The target is a ubiquitin-like domain-containing protein from Salmoninae.

Target sequence: LGNIKISIVNGLRGEIMEIDVGHSEEEMNNTTVLQLKQKISQRLPGWDIDTLTMKYTYKTLEDSRLLSCYGIQDKSLIHLVLDKYRK

Starting nanobody, numbered sequentially along the chain: QVQLQESGGGLEQPGGSLRLSCATSGVIDRILESGWYRQAPGKQRELVATFASTGITNYADFVEGRFTISRDNAKNTVYLQMNGLRPEDTAVYYCHAFVELRASGPLKLYWGQGTQVTVSS

Predicted structure:
């Protein structure tokens, strides 16, 4: 069984990274947006998780929602942006 | 090698229109997503619009219905039609393409060099 991976574009730097979100669709479908942000922050030292906003398709992703609520799947591309309203 | 070439930027008056183009060339299997970011002087780069291979589009809130992203699959070219331009739309606009280089092959993100859009005050 291969890992389920999603691609993250860091919109500030134009860089892409892959994040493993599980070994099965079930594991990925039980992963929250916050859990994904936590995985991303481990790869981006110095970034405050609370300032990151993720966008997929037409929606801003809410921390408490499951990835599956947005139709995110293997090979999905998610855009990281800073919250335009941060202090 | 995959290359993205933007064109269509320039100087415009408030309320005016511009159409940006981004042609993708090189050996690729398919483009999974195309889109546009912009960066104004002294500001961070921000997402403007995306066009997924499924046909689904996404726009930043600040677009407010003024811009339309579209794609010509035969030319591997994505467009951003910009209407109702405002001085705050002044920025360098960068296109990107998220591509699959070959079937079951690597996924890569490519960027254009940017095209300047200037809206006079």
């Amino acid at each position: 069984l291969g890992n389920i991976k999603i691609s993250i574009v860091n919109g500030l730097r134009g860089e892409i990274m892959e994040i493993d979100v599980g070994h099965s669709e079930e594991e990925m479908n039980n992963t929250t947006v916050l859990q994904l942000k936590q995985k991303i922050s481990q790869r981006l030292p110095g970034w405050d998780i609370d300032t990151l906003t993720m966008k997929y398709t037409y929606k801003t992703l809410e921390d408490s929602r499951l990835l599956s609520c947005y139709g995110i799947q293997d090979k999905s591309l998610i855009h990281l942006v800073l919250d335009k309203y941060r202090k | 090698q995959v290359q993205l070439q933007e064109s269509g930027g320039g100087l415009e008056q408030p309320g005016g229109s511009l159409r940006l183009s981004c042609a993708t060339s090189g050996v690729i299997d398919r483009i999974l997503e195309s889109g546009w970011y912009r960066q104004a002087p002294g500001k961070q780069r921000e997402l403007v619009a995306t066009f997924a291979s499924t046909g689904i589009t996404n726009y930043a809130d600040f677009v407010e219905g003024r811009f339309t992203i579209s794609r010509d699959n035969a030319k591997n070219t994505v467009y951003l039609q910009m209407n109702g331009l405002r001085p705050e739309d002044t920025a360098v606009y960068y296109c990107h393409a998220f591509v699959e280089l070959r079937a079951s092959g690597p996924l890569k993100l490519y960027w254009g060099q940017g095209t300047q859009v200037t809206v006079s005050s």

All structures and outcomes here come from comparing computed predictions, not from measurements.

## Trial 1: Position 96

Swapping the binder's histidine 96 to tyrosine, in CDR3, is predicted to be advantageous. The histidine only grazes target His79, whereas Tyr96 rests against it and forms a hydrogen bond, probably thanks to its longer reach. The swap enters the parent sequence, the best design so far, on which each new trial builds.

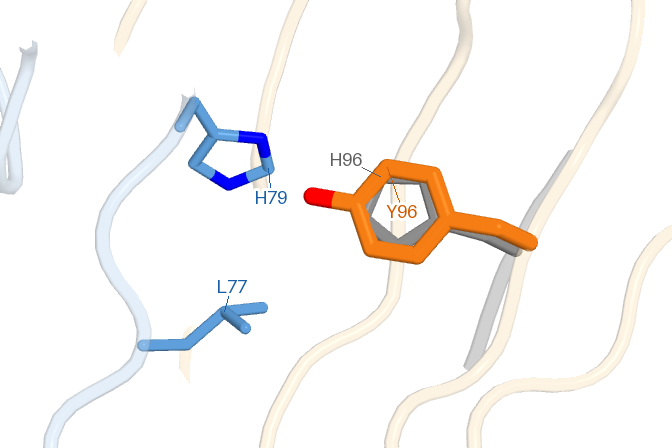
Histidine 96 to tyrosine near target Leu77 and His79, with the old side chain gray, the new one orange and target residues blue. Each close-up shows one of several predicted models, with close polar atoms joined by dashes; the text goes by what most predictions agree on, which may be fewer bonds.

## Trial 2: Positions 96 and 107

Together, tyrosine 96 to phenylalanine and leucine 107 to phenylalanine are predicted to be severely damaging. In the parent sequence these CDR3 residues meet target His79 and Lys75, respectively. The variant cannot be placed reliably on the target, and this trial alone cannot assign the blame.

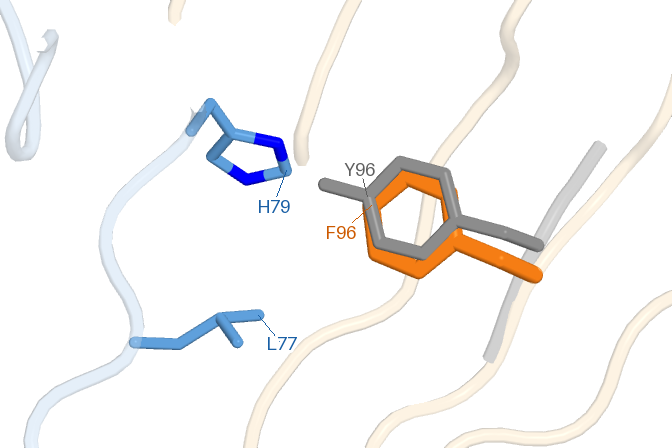
Tyrosine 96 to phenylalanine, with target Leu77 and His79.

## Trial 3: Position 30

In CDR1, arginine 30 to glutamate is predicted to be tolerated. Arg30 sits near the similarly charged target Lys75, while Glu30 finds no lasting partner. Removing the repulsion brings no clear gain, suggesting that it costs little, and Arg30 stays.

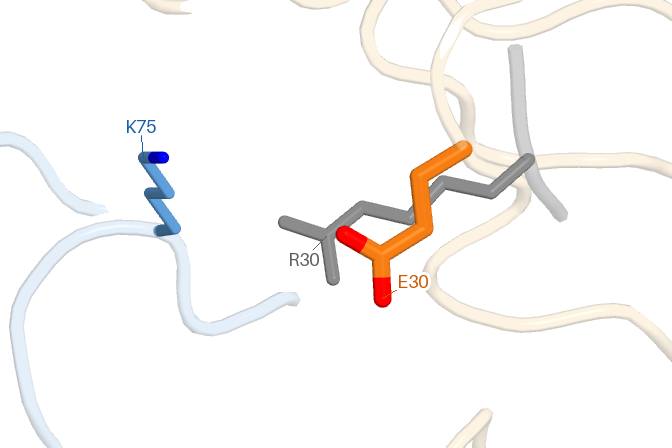
Arginine 30 to glutamate, with target Lys75.

## Trial 4: Position 52

The prediction for alanine 52 to leucine, in CDR2, is neutral. Alanine has no stable contact, and leucine only brushes target Tyr56 and Thr57, apparently too lightly to matter. The parent sequence is unchanged.

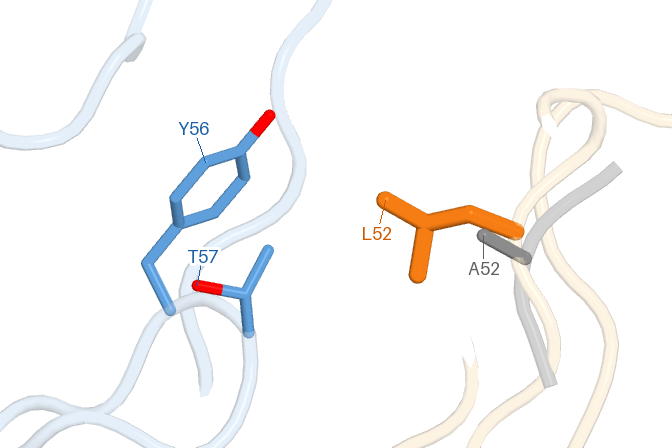
Alanine 52 to leucine, with target Tyr56 and Thr57.

## Trial 5: Positions 58 and 105

Pairing asparagine 58 to aspartate with glycine 105 to arginine is predicted to be tolerated. In CDR2, Asp58 still lies against target Thr57 and Tyr58 but loses the hydrogen bond to the Thr57 backbone. In CDR3, where glycine had no steady partner, Arg105 forms salt bridges with target Glu18 and Asp74 but presses against the positive Lys75. Gains and losses may cancel, and neither swap is kept.

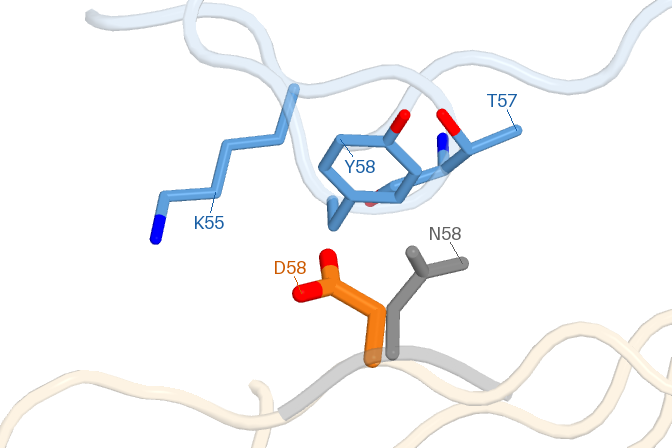
Asparagine 58 to aspartate, with target Lys55, Thr57 and Tyr58.

## Trial 6: Positions 33 and 108

Glutamate 33 to aspartate plus lysine 108 to arginine is predicted to be damaging. Glu33, in CDR1, hydrogen-bonds to target His79, while Lys108, in CDR3, has no stable contact. The shorter aspartate may fall short of His79, but the modelled complex is uncertain and neither swap is isolated. Both are dropped.

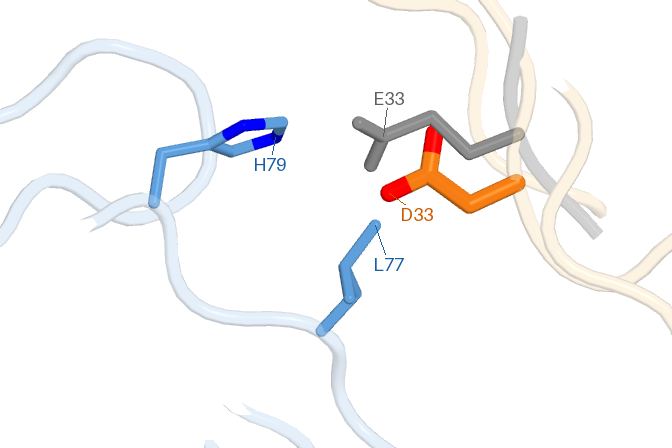
Glutamate 33 to aspartate, with target Leu77 and His79.

## Trial 7: Position 96

On its own, tyrosine 96 to phenylalanine is predicted to be tolerated. The ring stays against target His79 without the hydrogen bond, so it seems to matter more than the hydroxyl. This casts suspicion on the binder's Phe107 in trial 2. With no gain, Tyr96 remains.

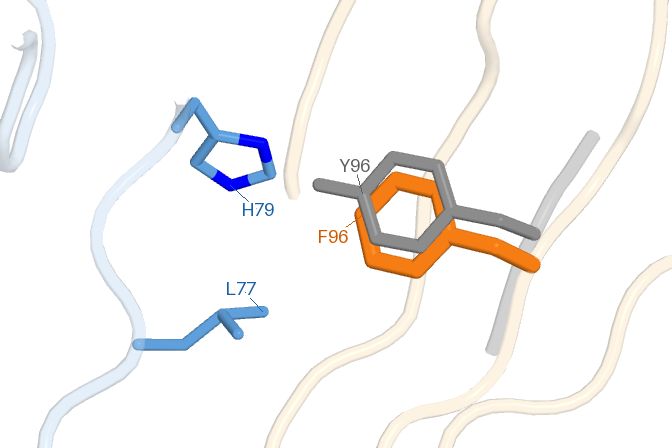
Tyrosine 96 to phenylalanine, with target Leu77 and His79.

## Trial 8: Positions 50 and 109

Severe damage is predicted for threonine 50 to serine combined with leucine 109 to glycine. Thr50, in CDR2, only skims target His79, whereas Leu109, in CDR3, covers target Val9 and Ile16. Losing that hydrophobic cover is the likelier cause, though the swaps are not separated and no dependable complex emerges. Neither is kept.

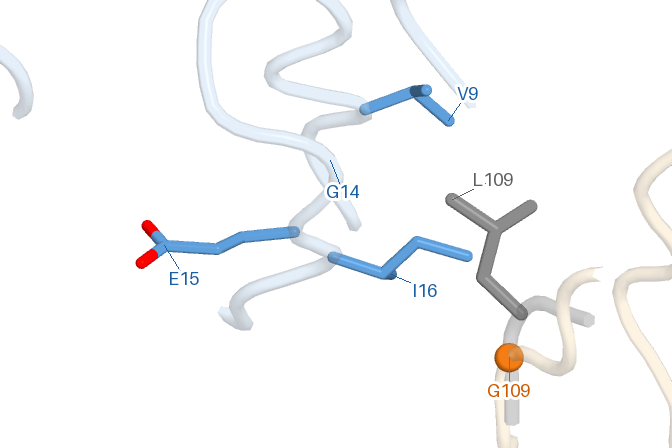
Leucine 109 to glycine, with target Val9, Gly14, Glu15 and Ile16.

## Trial 9: Position 98

Changing phenylalanine 98 to serine, in CDR3, is predicted to be highly damaging. The ring lies across Ser7, Ile16 and Leu77 on the target's strands. A small polar side chain presumably cannot cover this largely hydrophobic patch, and the binder's placement becomes uncertain. Phe98 stays.

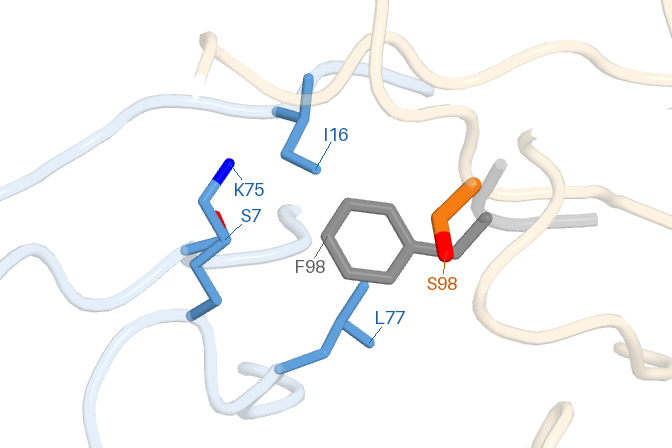
Phenylalanine 98 to serine, with target Ser7, Ile16, Lys75 and Leu77.

## Trial 10: Position 96

Tyrosine 96 to valine is predicted to be severely damaging and is discarded. The variant yields no trustworthy complex. Since phenylalanine serves here, valine probably lacks the reach or the flat face needed to meet target His79.

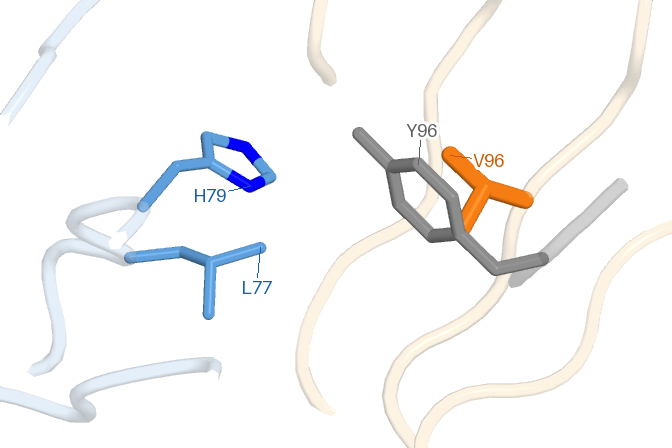
Tyrosine 96 to valine, with target Leu77 and His79.

## Trial 11: Position 33

For glutamate 33 to tryptophan, the predicted effect is strongly damaging. The carboxylate that hydrogen-bonds to target His79 gives way to a bulky ring. Lost bonding or crowding could be responsible, but there is no reliable structure to distinguish them. Glu33 is retained.

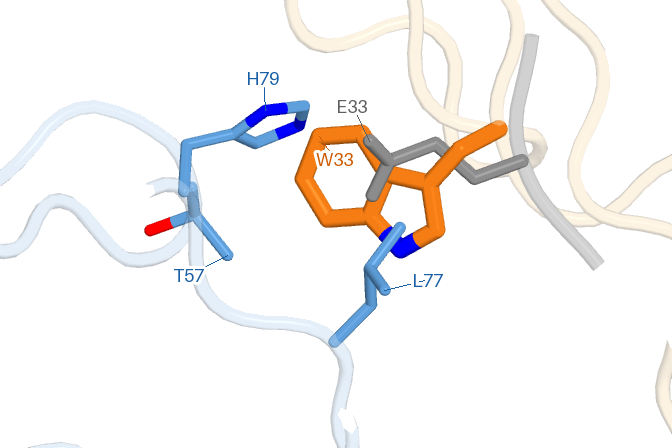
Glutamate 33 to tryptophan, with target Thr57, Leu77 and His79.

## Trial 12: Positions 98 and 108

Phenylalanine 98 to glutamine with lysine 108 to isoleucine is predicted to be very damaging, and both are set aside. No clear binding arrangement emerges. Lys108 has no lasting contact to lose, so taking the ring away from target Ser7, Ile16 and Leu77 is the more plausible cause, though an unproven one.

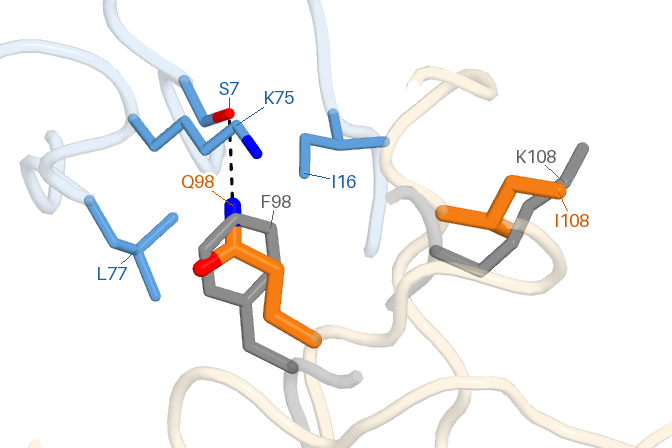
Phenylalanine 98 to glutamine and lysine 108 to isoleucine, with target Ser7, Ile16, Lys75 and Leu77.

## Trial 13: Positions 50 and 96

Combining threonine 50 to lysine with tyrosine 96 to leucine is predicted to be severely damaging. Both original residues meet target His79, the threonine only faintly. Leucine may replace the ring poorly, or lysine may add unwelcome bulk and charge, but the uncertain model leaves this open. The parent sequence stands.

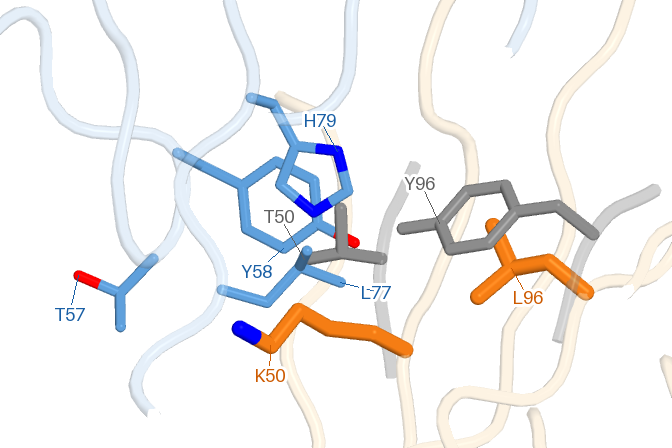
Threonine 50 to lysine and tyrosine 96 to leucine, with target Thr57, Tyr58, Leu77 and His79.

## Trial 14: Position 107

Taken alone, leucine 107 to phenylalanine is predicted to be highly damaging, enough to account for trial 2. Leu107 nestles against target Lys75, where a larger, rigid ring may not fit, although the variant's structure is too doubtful to confirm this. Leucine stays.

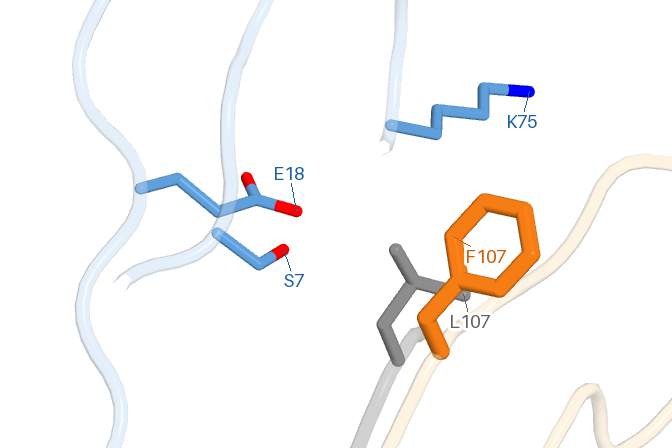
Leucine 107 to phenylalanine, with target Ser7, Glu18 and Lys75.

## Trial 15: Positions 58 and 103

Asparagine 58 to glycine together with alanine 103 to glycine is predicted to be strongly advantageous. Gly58 gives up the hydrogen bond to the target's Thr57 backbone and keeps only faint contact with Thr57 and Tyr58. Position 103, in CDR3, has no stable contact before or after. The contacts do not explain the gain. Extra backbone freedom may let the binder settle better, but neither swap can be credited alone. Both join the parent sequence.

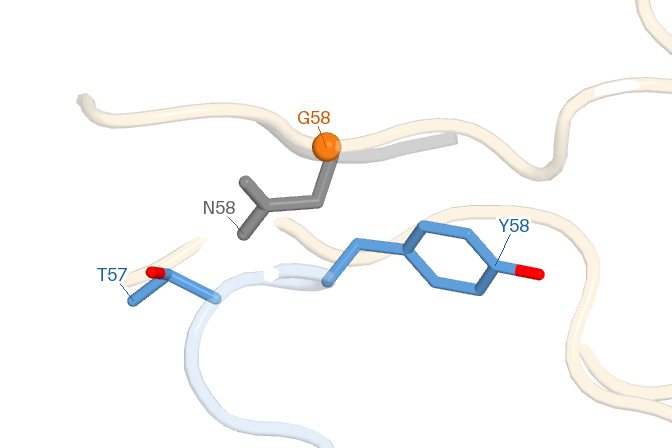
Asparagine 58 to glycine, with target Thr57 and Tyr58.

## Trial 16: Position 52

On the new parent sequence, alanine 52 to leucine is predicted to be advantageous and is carried forward. Where alanine had no steady contact, leucine now sits against target Tyr56 and Thr57, and binder Glu33 gains contact with target Leu77. The same swap was neutral in trial 4, so one or both glycines may help CDR2 approach this target loop.

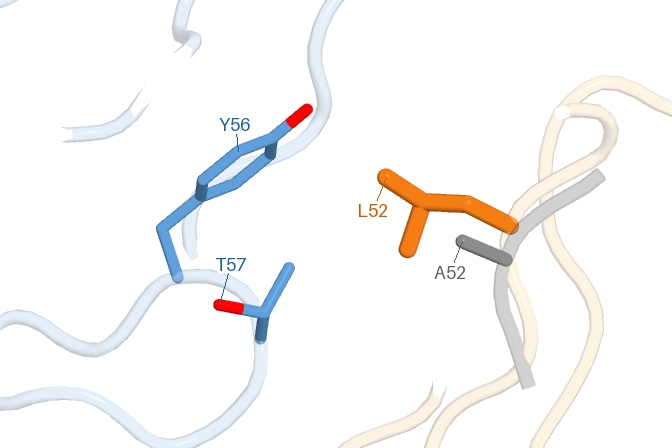
Alanine 52 to leucine, with target Tyr56 and Thr57.

## Trial 17: Position 50

A damaging effect is predicted for threonine 50 to asparagine. Thr50 now lightly touches target Thr57, Tyr58 and His79, while asparagine brushes only His79. Binder Tyr37 also loses contact with target Gly11, hinting at a shift in the wider fit. Thr50 is kept.

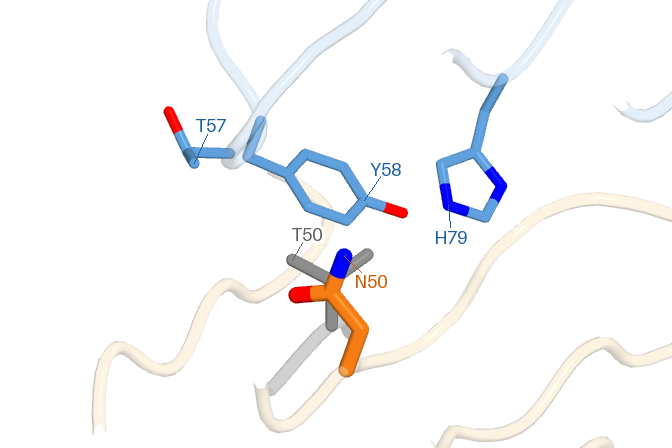
Threonine 50 to asparagine, with target Thr57, Tyr58 and His79.

## Trial 18: Position 98

Phenylalanine 98 to aspartate is predicted to be severely damaging and is not adopted. The binder has no convincing placement without the ring that covers target Ser7, Ile16 and Leu77. A short, charged side chain probably suits this patch no better than serine does.

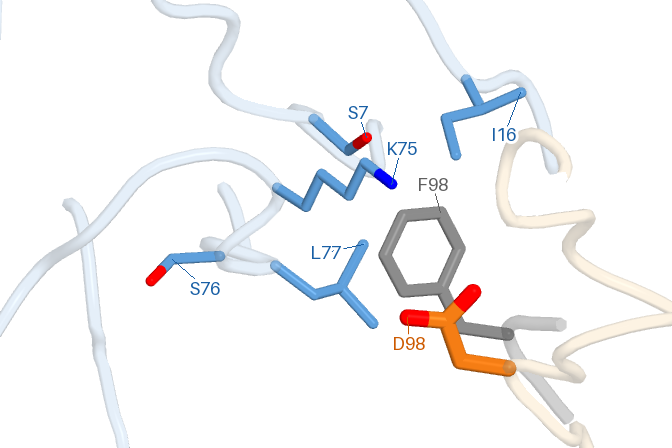
Phenylalanine 98 to aspartate, with target Ser7, Ile16, Lys75, Ser76 and Leu77.

## Trial 19: Position 100

In CDR3, glutamate 100 to arginine is predicted to be strongly damaging. The salt bridge to target Lys75 disappears, the likely cause, and arginine finds no stable partner. Elsewhere, binder Leu47 and Ile56 lose contact with target Tyr58 and Thr57, respectively, binder Arg30 is no longer near Lys75, and binder Arg45 meets target Gly11, suggesting a broader shift. Glu100 remains.

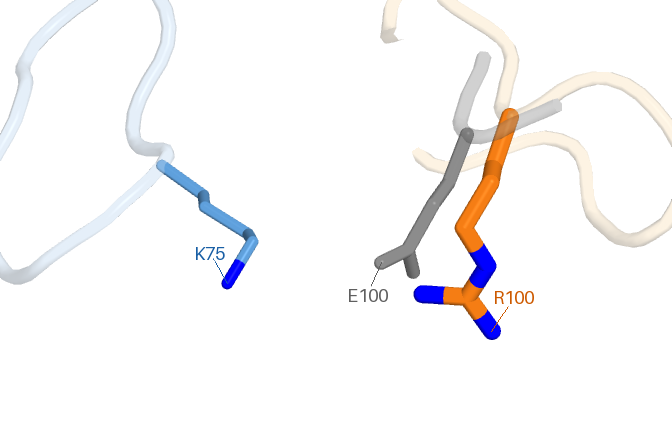
Glutamate 100 to arginine, with target Lys75.

## What the target wants

The best design overall comes from trial 16: QVQLQESGGGLEQPGGSLRLSCATSGVIDRILESGWYRQAPGKQRELVATFLSTGITGYADFVEGRFTISRDNAKNTVYLQMNGLRPEDTAVYYCYAFVELRGSGPLKLYWGQGTQVTVSS

It carries histidine 96 to tyrosine, asparagine 58 to glycine, alanine 103 to glycine and alanine 52 to leucine. Together these are predicted to be strongly advantageous over the start, with a confidently modelled interface.

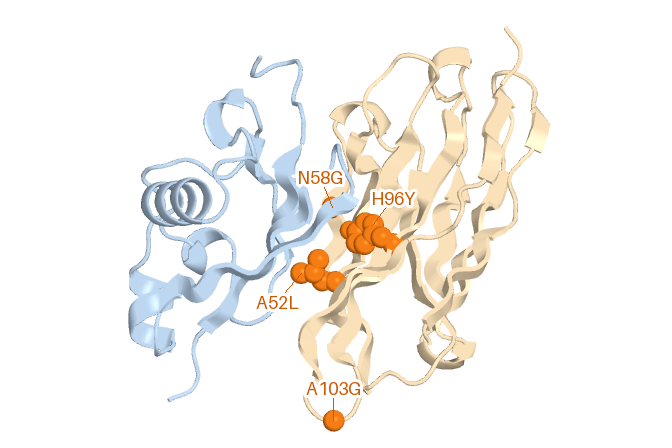
The final complex, with the target pale blue, the binder pale orange and side chains that differ from the start as orange spheres.

On the target's strands, the predictions favor hydrophobic cover: binder Phe98 over Ser7, Ile16 and Leu77, and binder Leu109 over Val9 and Ile16. At target His79 they favor tyrosine or phenylalanine at binder position 96, alongside hydrogen bonds from Glu33 and Tyr37. Target Lys75 is best served by the binder's acidic Glu100 and aliphatic Leu107.

For the target loop from Tyr56 to Tyr58, the predictions favor binder Leu52 once Gly58 and Gly103 are present, with Thr50 retained. Binder Leu47, Ile56 and Ala60 also line this loop, and Trp111 hydrogen-bonds to the target's Gly14 backbone, but these positions, like Tyr37, are untested.

In the binder, the predictions argue against polar or charged residues at 98, valine at 96, tryptophan at 33, phenylalanine at 107, asparagine at 50 and charge reversal at 100. Glycine at 109 and aspartate at 33 are also suspect, though only on the evidence of paired swaps.